The target is an Asp23/Gls24 family envelope stress response protein from Microbispora.

Target sequence: MSLPAERGTTTISERALTKIVERVVGEEEHVTEPPHVSASLSGMVAAVRCDVTIRYPSPVPRVADEIRERVRRRVRELTGVAVENVDIEVVGLVPEQRSGDERRRRPV

Starting nanobody sequence: QLQLVESGGGLVQAGGSMRLSCAASGSFTNYIYGWHRQAPGKQRELVAAVLSSSILYDDSVKGRFTISRDNTKNTVYLQMNSLKVEDTAVYYCARHADGSTDDDYWGQGTQVTVSS

The two are predicted to dock like this:
């Protein structure tokens, strides 16, 4: 049951929403630095932009899709807010250390 | 399916310039494209990579090489200036895996030979 926004209901601020998204995106293993997130919140609907730095190389289409789905799911679970747009901008690439055979040989 | 076609390689004197092109026939946006090179007897190594406007250069080419892309032509470029004999290699264009398979896509390579 959704709660009315009036009288005794605490609505989430854009700053609080931003911090939740930063944490969720930062948990992604391919994201190598804390992301920069901005959010636009209108009622219980939001649009979010995430500026991320990712590891090179990465399977970006899958990673971006996974980030979008996790943001939508986690924000709804924690706040009830529907995130209609998650715009992901890659603003940096960081080379993976030890890009030799060690990484490619990991079977499990 | 996806094809990557490199062009622009050849013979050039040290200090010269050359531009490589890599045309992609499939989906272009949201993928990392990279230029790699392999000199005789050496492992293939990263030269430069681009995703959207984010760019990574190997230290050996910073200030001399510029990677860029044109989304309207589905093409990635490598502008190589101040070429050195050490830049002699086969240069490969790659589109890195999307996560549904383990395969990167590689072009067939174009030879760059820098003479002294």

All structures and binding effects described here were predicted by computation, and none was measured.

## Mutant 1: S54L and D98N

The binder received S54L in CDR2 and D98N in CDR3 (numbering is sequential along each chain). S54 had lain against the target's V90 through L93, hydrogen-bonding to the backbone of V90, V91 and G92. D98 had touched target P61 and shared a backbone-to-backbone hydrogen bond with R62.

The resulting complex was predicted to be far looser than with the starting design, which remained the incumbent, the best design so far. No reliable binding mode emerged. Leucine cannot form serine's side-chain hydrogen bonds, but either edit could have been responsible.

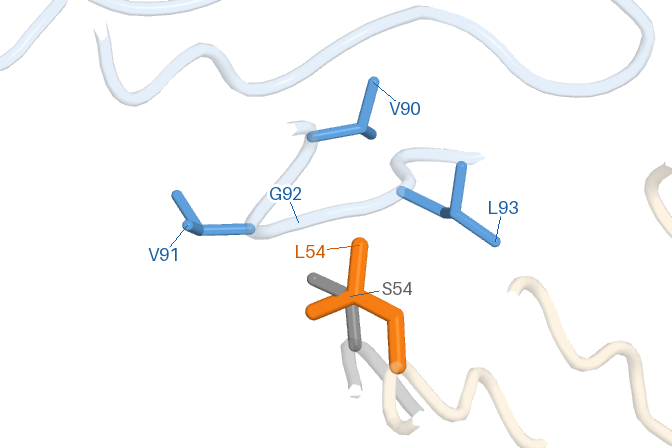
S54L beside target V90, V91, G92 and L93, with the old side chain gray, the new one orange and target residues blue. These views use one predicted model apiece and draw its polar contacts as dashes; only those that persist from model to model count as bonds in the text.

## Mutant 2: S100Y

S100Y replaced a CDR3 serine that had no consistent contact with the target. Against the incumbent, the computed outcome was positive for binding, and the edit was carried forward. Y100 rested against target P61 and R62 and hydrogen-bonded to D65. Tyrosine probably reached a helix that serine was too short to engage, offering both a ring for packing and a polar tip.

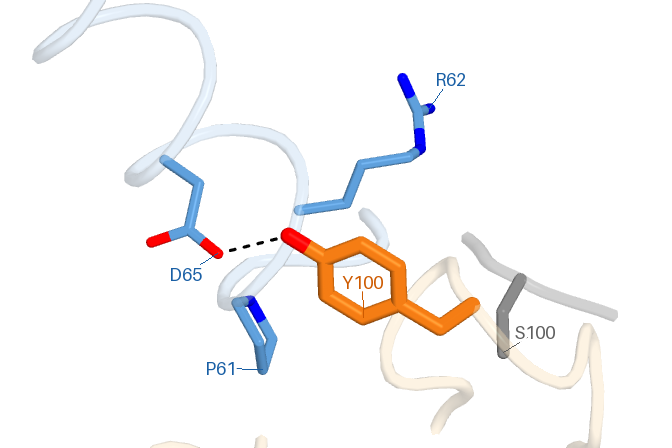
S100Y with target P61, R62 and D65.

## Mutant 3: I32M

I32M changed a CDR1 isoleucine that sat against target Y56 and V60. The variant was expected to bind more tightly than the incumbent, and took its place. M32 kept both contacts and added target I54, P57 and S58, while the binder's H36 gained packing against Y56. The longer, unbranched side chain may have followed this surface more easily.

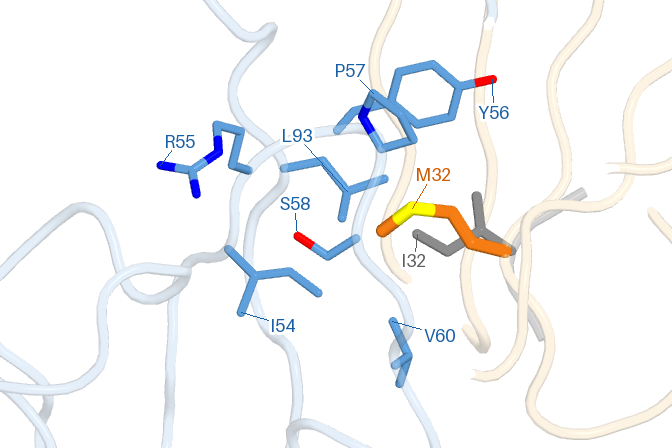
I32M with target I54 through S58, V60 and L93.

## Mutant 4: H96I and D98Q

H96I and D98Q both altered CDR3. H96 had hydrogen-bonded to target Y56 and leaned on Y56 and P57, while D98 had met target P61 and the R62 backbone. With these edits, the modelled complex appeared much less stable than the incumbent's, and neither was kept. The binder could not be placed with confidence. Isoleucine cannot reproduce histidine's hydrogen bond, though its effect could not be separated from that of D98Q.

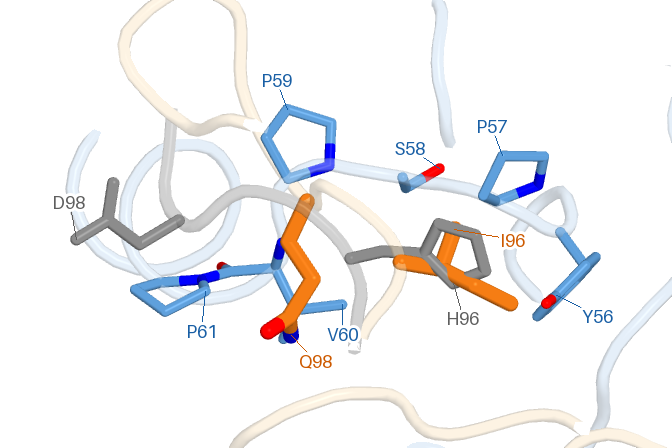
H96I and D98Q laid onto the incumbent's pose, with target Y56 through P61.

## Mutant 5: Y100L

Y100L replaced the CDR3 tyrosine that contacted target P61, R62 and D65. For predicted binding, the edit was detrimental, so tyrosine stayed. Leucine still touched P61 and R62, but the hydrogen bond to D65 disappeared, as did one from the binder's G99 backbone to R62. Nonpolar packing apparently supplied only part of what tyrosine offered.

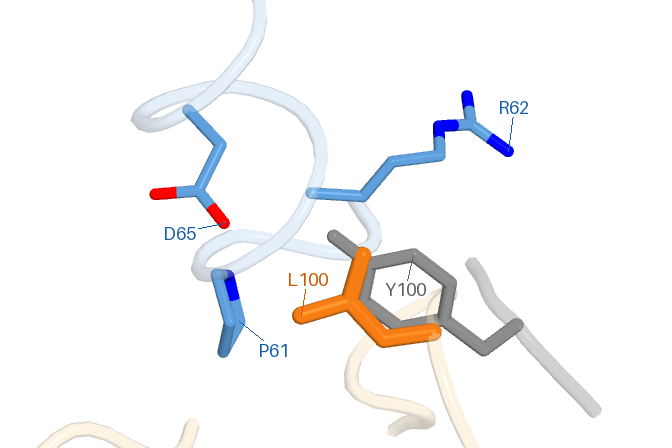
Y100L with target P61, R62 and D65.

## Mutant 6: G34K

G34K put lysine in place of a CDR1 glycine that only grazed target Y56. Afterward, the binder was predicted to hold the target far more loosely than the incumbent did, and G34 was retained. There was no dependable pose to inspect. Because glycine has no side chain, it may have left room near Y56 that a long, charged residue would crowd.

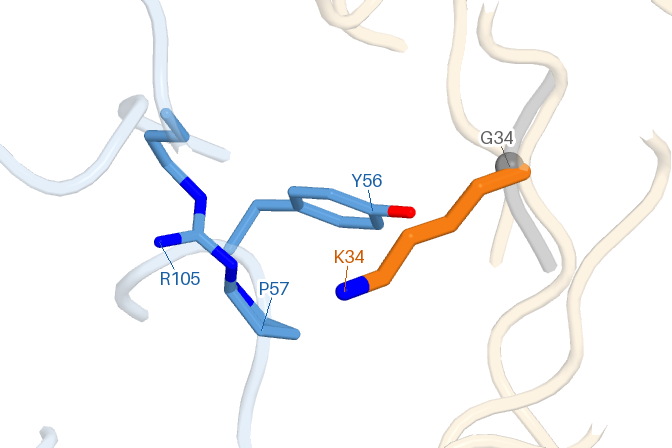
G34K laid onto the incumbent's pose, with target Y56, P57 and R105.

## Mutant 7: L51W and I55V

L51W and I55V came together in CDR2, where L51 had contacted target V60, V90 and L93, and I55 had just brushed L93. The complex was predicted to be tighter than with the incumbent, and both edits were carried forward.

W51 lay across target V60, P61 and V90, while V55 remained marginal. Elsewhere, the binder's M32 lost target V60, and its S54 lost both the hydrogen bond to G92 and the contact with L93. A broad ring spanning the target's helix and strand may have outweighed those losses, although neither edit was tested alone.

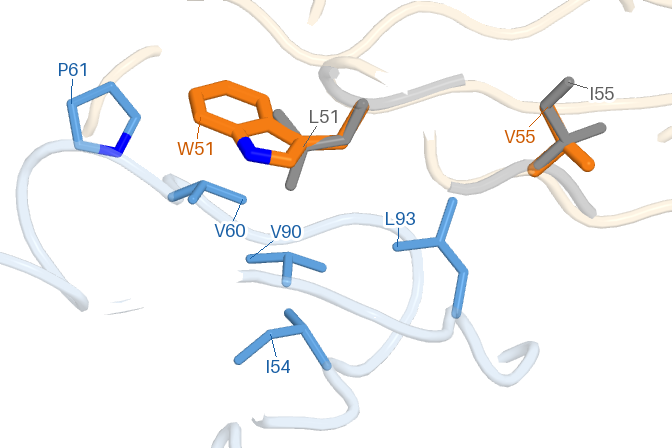
L51W and I55V with target I54, V60, P61, V90 and L93.

## Mutant 8: Y33F

Y33F removed the hydroxyl from a CDR1 tyrosine that scarcely reached target Y56. The computed effect on binding was essentially flat, and the incumbent stood. F33 was just as peripheral, although the binder's W51 picked up target L93. The hydroxyl probably contributed little to the interface.

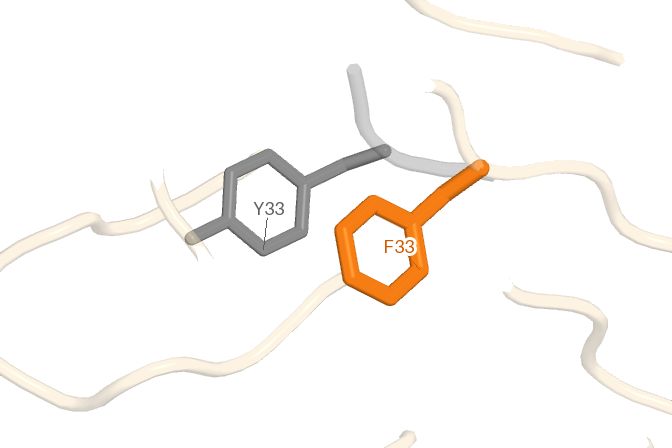
Y33F, with no target residue near enough to be drawn.

## Mutant 9: V55L

V55L lengthened a CDR2 side chain in glancing contact with target L93. This variant was expected to bind about as well as the incumbent and was not adopted. Leucine, like valine and isoleucine before it, only skimmed L93, suggesting that the choice among these aliphatic residues mattered little.

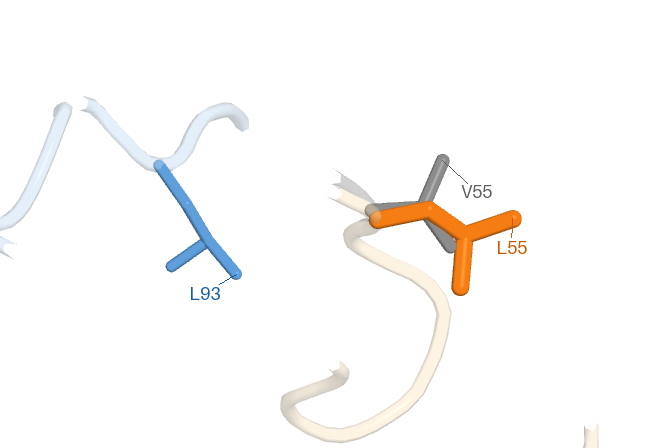
V55L with target L93.

## Mutant 10: H96E

H96E replaced the CDR3 histidine that hydrogen-bonded to target Y56 and packed against Y56 and P57. Carrying glutamate, the modelled complex looked far less stable than the incumbent's, so H96 stayed.

E96 nevertheless made the same contacts, and the only loss was between the binder's M32 and target P57. That hardly explains so large an effect. One possibility is that partly burying a negative charge cost more than the hydrogen bond could repay.

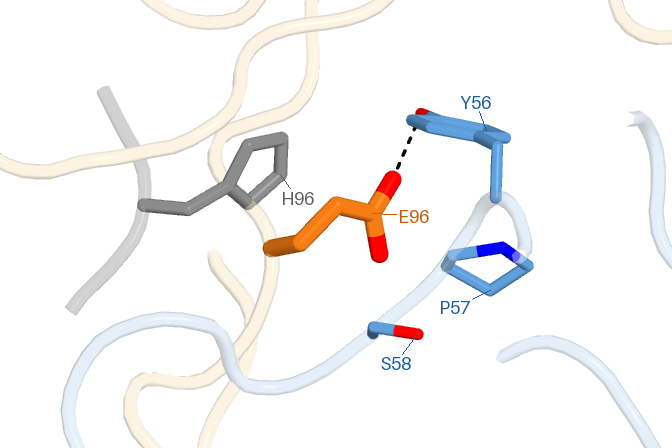
H96E with target Y56, P57 and S58.

## Mutant 11: D98Y

D98Y introduced an aromatic ring where the CDR3 aspartate touched target P61 and bonded through its backbone to R62. In terms of predicted binding, it was strongly detrimental and was dropped. No trustworthy arrangement of the complex was found. A backbone bond can still depend on the side chain, and aspartate may have supported a loop shape that tyrosine disrupted.

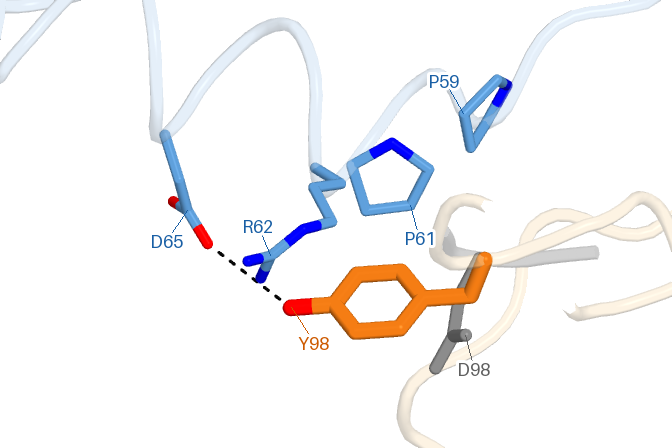
D98Y with target P59, P61, R62 and D65.

## Mutant 12: G99F

G99F added bulk at a CDR3 glycine lying lightly against target P59 and R62. After this edit, the binder's computed grip was much looser than the incumbent's, and glycine was kept. F99 did pack against R62, but its neighbors lost hydrogen bonds: D98 to the target's R62 backbone, and Y100 to target D65. Glycine's flexibility probably allowed the loop to position both neighbors at once.

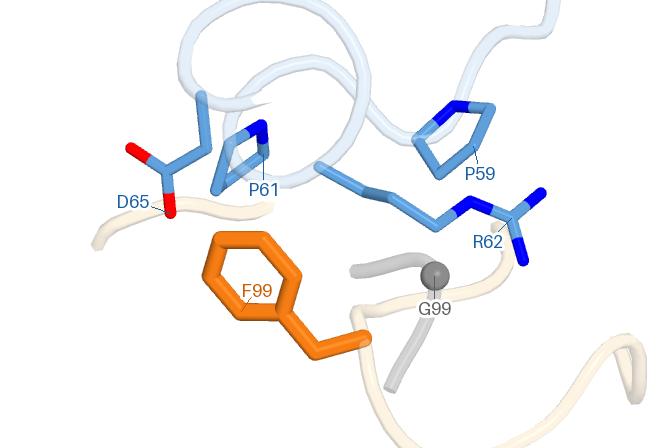
G99F with target P59, P61, R62 and D65.

## Mutant 13: M32I

M32I restored the starting CDR1 residue where methionine now contacted target Y56 and P57. The complex was predicted to be looser than with the incumbent, which kept M32. Isoleucine touched target Y56 and L93 but missed P57. The binder's W51 also gained L93, and its S54 lost packing against target V90. As in mutant 3, methionine's reach toward P57 offered a plausible explanation.

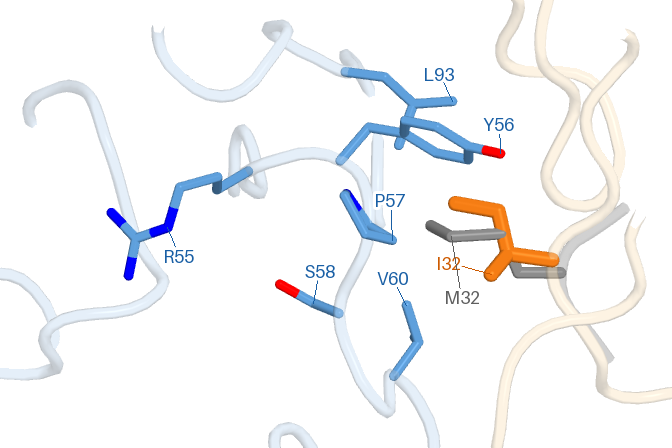
M32I with target R55 through S58, V60 and L93.

## Mutant 14: D98W

D98W placed tryptophan at the CDR3 position that met target P61 and the R62 backbone. Relative to the incumbent, the computed outcome was sharply negative for binding, and the edit was discarded. The pose was too uncertain to assign contacts. Together with D98Y, this suggested that the loop could not accommodate a large ring here, or needed the aspartate itself.

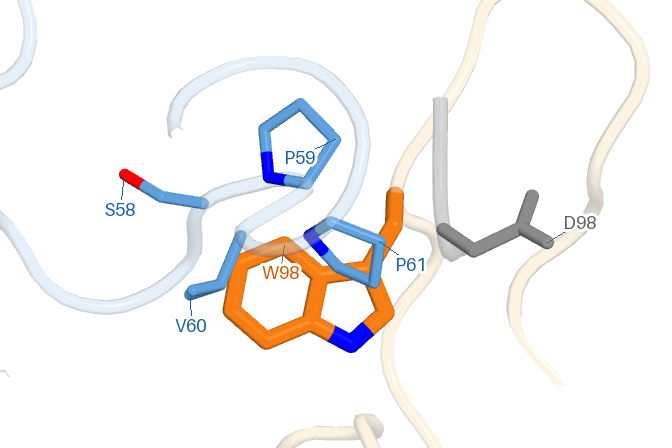
D98W laid onto the incumbent's pose, with target S58, P59, V60 and P61.

## Mutant 15: Y100F

Y100F kept the CDR3 ring that lay against target P61 and R62 but removed the hydroxyl available to bond with D65. The variant was expected to bind far less tightly than the incumbent and was set aside.

The binder shifted on the target, leaving F100 without a consistent partner. Losing the D65 bond likely contributed, yet leucine also lacked it and suffered less, so that loss alone did not explain the size of the drop.

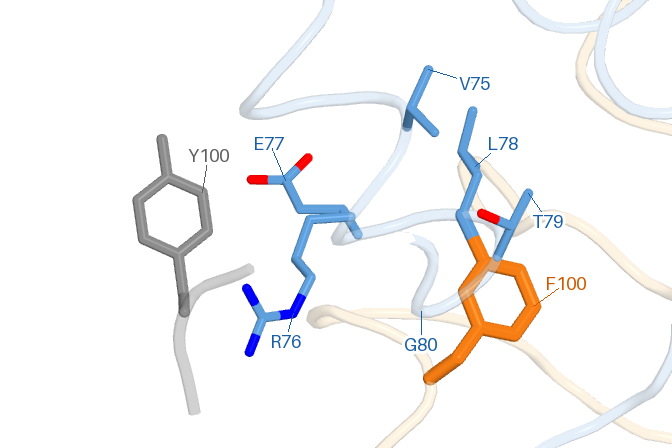
Y100F with the incumbent laid onto the mutant's pose, showing target V75 through G80.

## Mutant 16: W51H and S54F

W51H and S54F both altered CDR2. W51 had covered target V60, P61 and V90, while S54 had touched V90 and hydrogen-bonded to its backbone. With this pair, the modelled complex appeared far less stable than the incumbent's, and neither edit was retained.

H51 contacted target V60, V90 and L93, F54 met V90 and V91 without the hydrogen bond, and the binder's M32 regained V60. The smaller ring's loss of P61, the missing serine hydroxyl, or both could have been responsible.

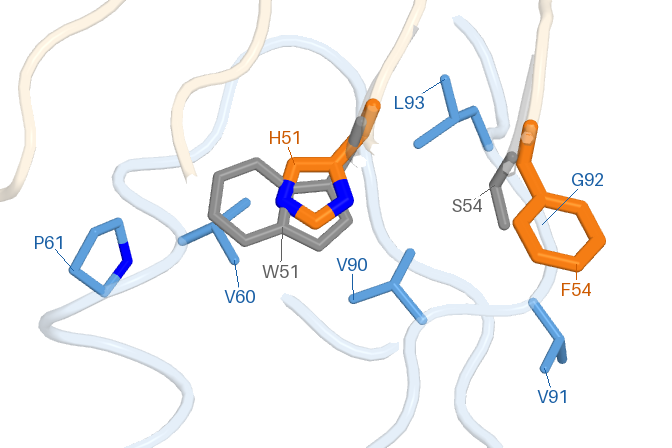
W51H and S54F with target V60, P61 and V90 through L93.

## Mutant 17: A49L and A97R

A49L and A97R enlarged two binder alanines. A49 in CDR2 had sat against target Y56, and A97 in CDR3 had only skirted target S58 and P59. For predicted binding, the combination was severely detrimental, leaving the incumbent in place. No credible pose emerged. Leucine may have crowded Y56, or arginine may have disturbed CDR3, but their effects could not be told apart.

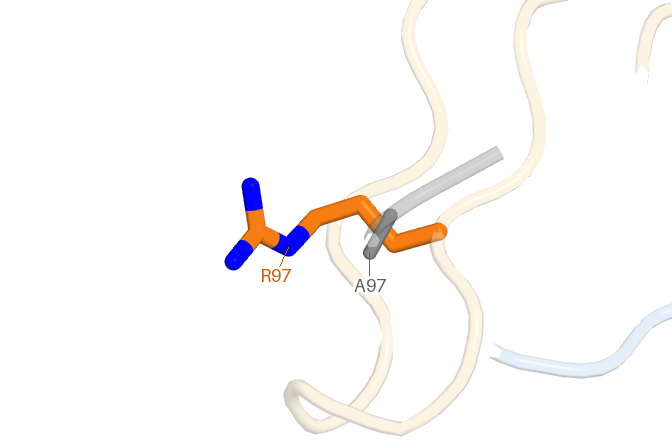
A97R laid onto the incumbent's pose, with no target residue near enough to be drawn.

## The resulting design

The best design overall was mutant 7, which carried I32M, L51W, I55V and S100Y. It was predicted to bind far better than the starting design, and its interface was modelled with confidence.

Final sequence: QLQLVESGGGLVQAGGSMRLSCAASGSFTNYMYGWHRQAPGKQRELVAAVWSSSVLYDDSVKGRFTISRDNTKNTVYLQMNSLKVEDTAVYYCARHADGYTDDDYWGQGTQVTVSS

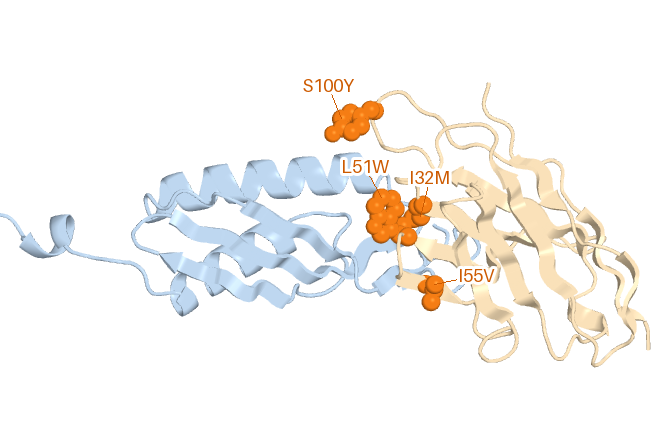
The whole final complex, with the target pale blue, the binder pale orange and side chains that differ from the start as orange spheres.

The predictions favored a binder that surrounded target Y56, with hydrogen bonds from binder H36 and H96 and nonpolar packing from M32, L46, A49 and L56. The last of these also covered target L93 through P95. Flexible methionine did better than branched isoleucine at binder position 32, whereas H36, L46 and L56 were never varied.

At the target's helix, the favored CDR3 had aspartate at 98, glycine at 99 and tyrosine at 100, combining packing against P61 and R62 with hydrogen bonds to the R62 backbone and D65. In CDR2, the best design used a broad aromatic at 51 to span target V60, P61 and V90, and a small hydroxyl side chain at 54 to bond with the V90 backbone, though the evidence for both came from paired edits. Binder positions 33 and 55 tolerated conservative changes.

The predictions argued against lysine at binder position 34, glutamate at 96, large rings at 98 or 99, and giving up the tyrosine hydroxyl at 100. Bulkier residues at 49, 54 and 97 also fared poorly, but each was tried only alongside another edit.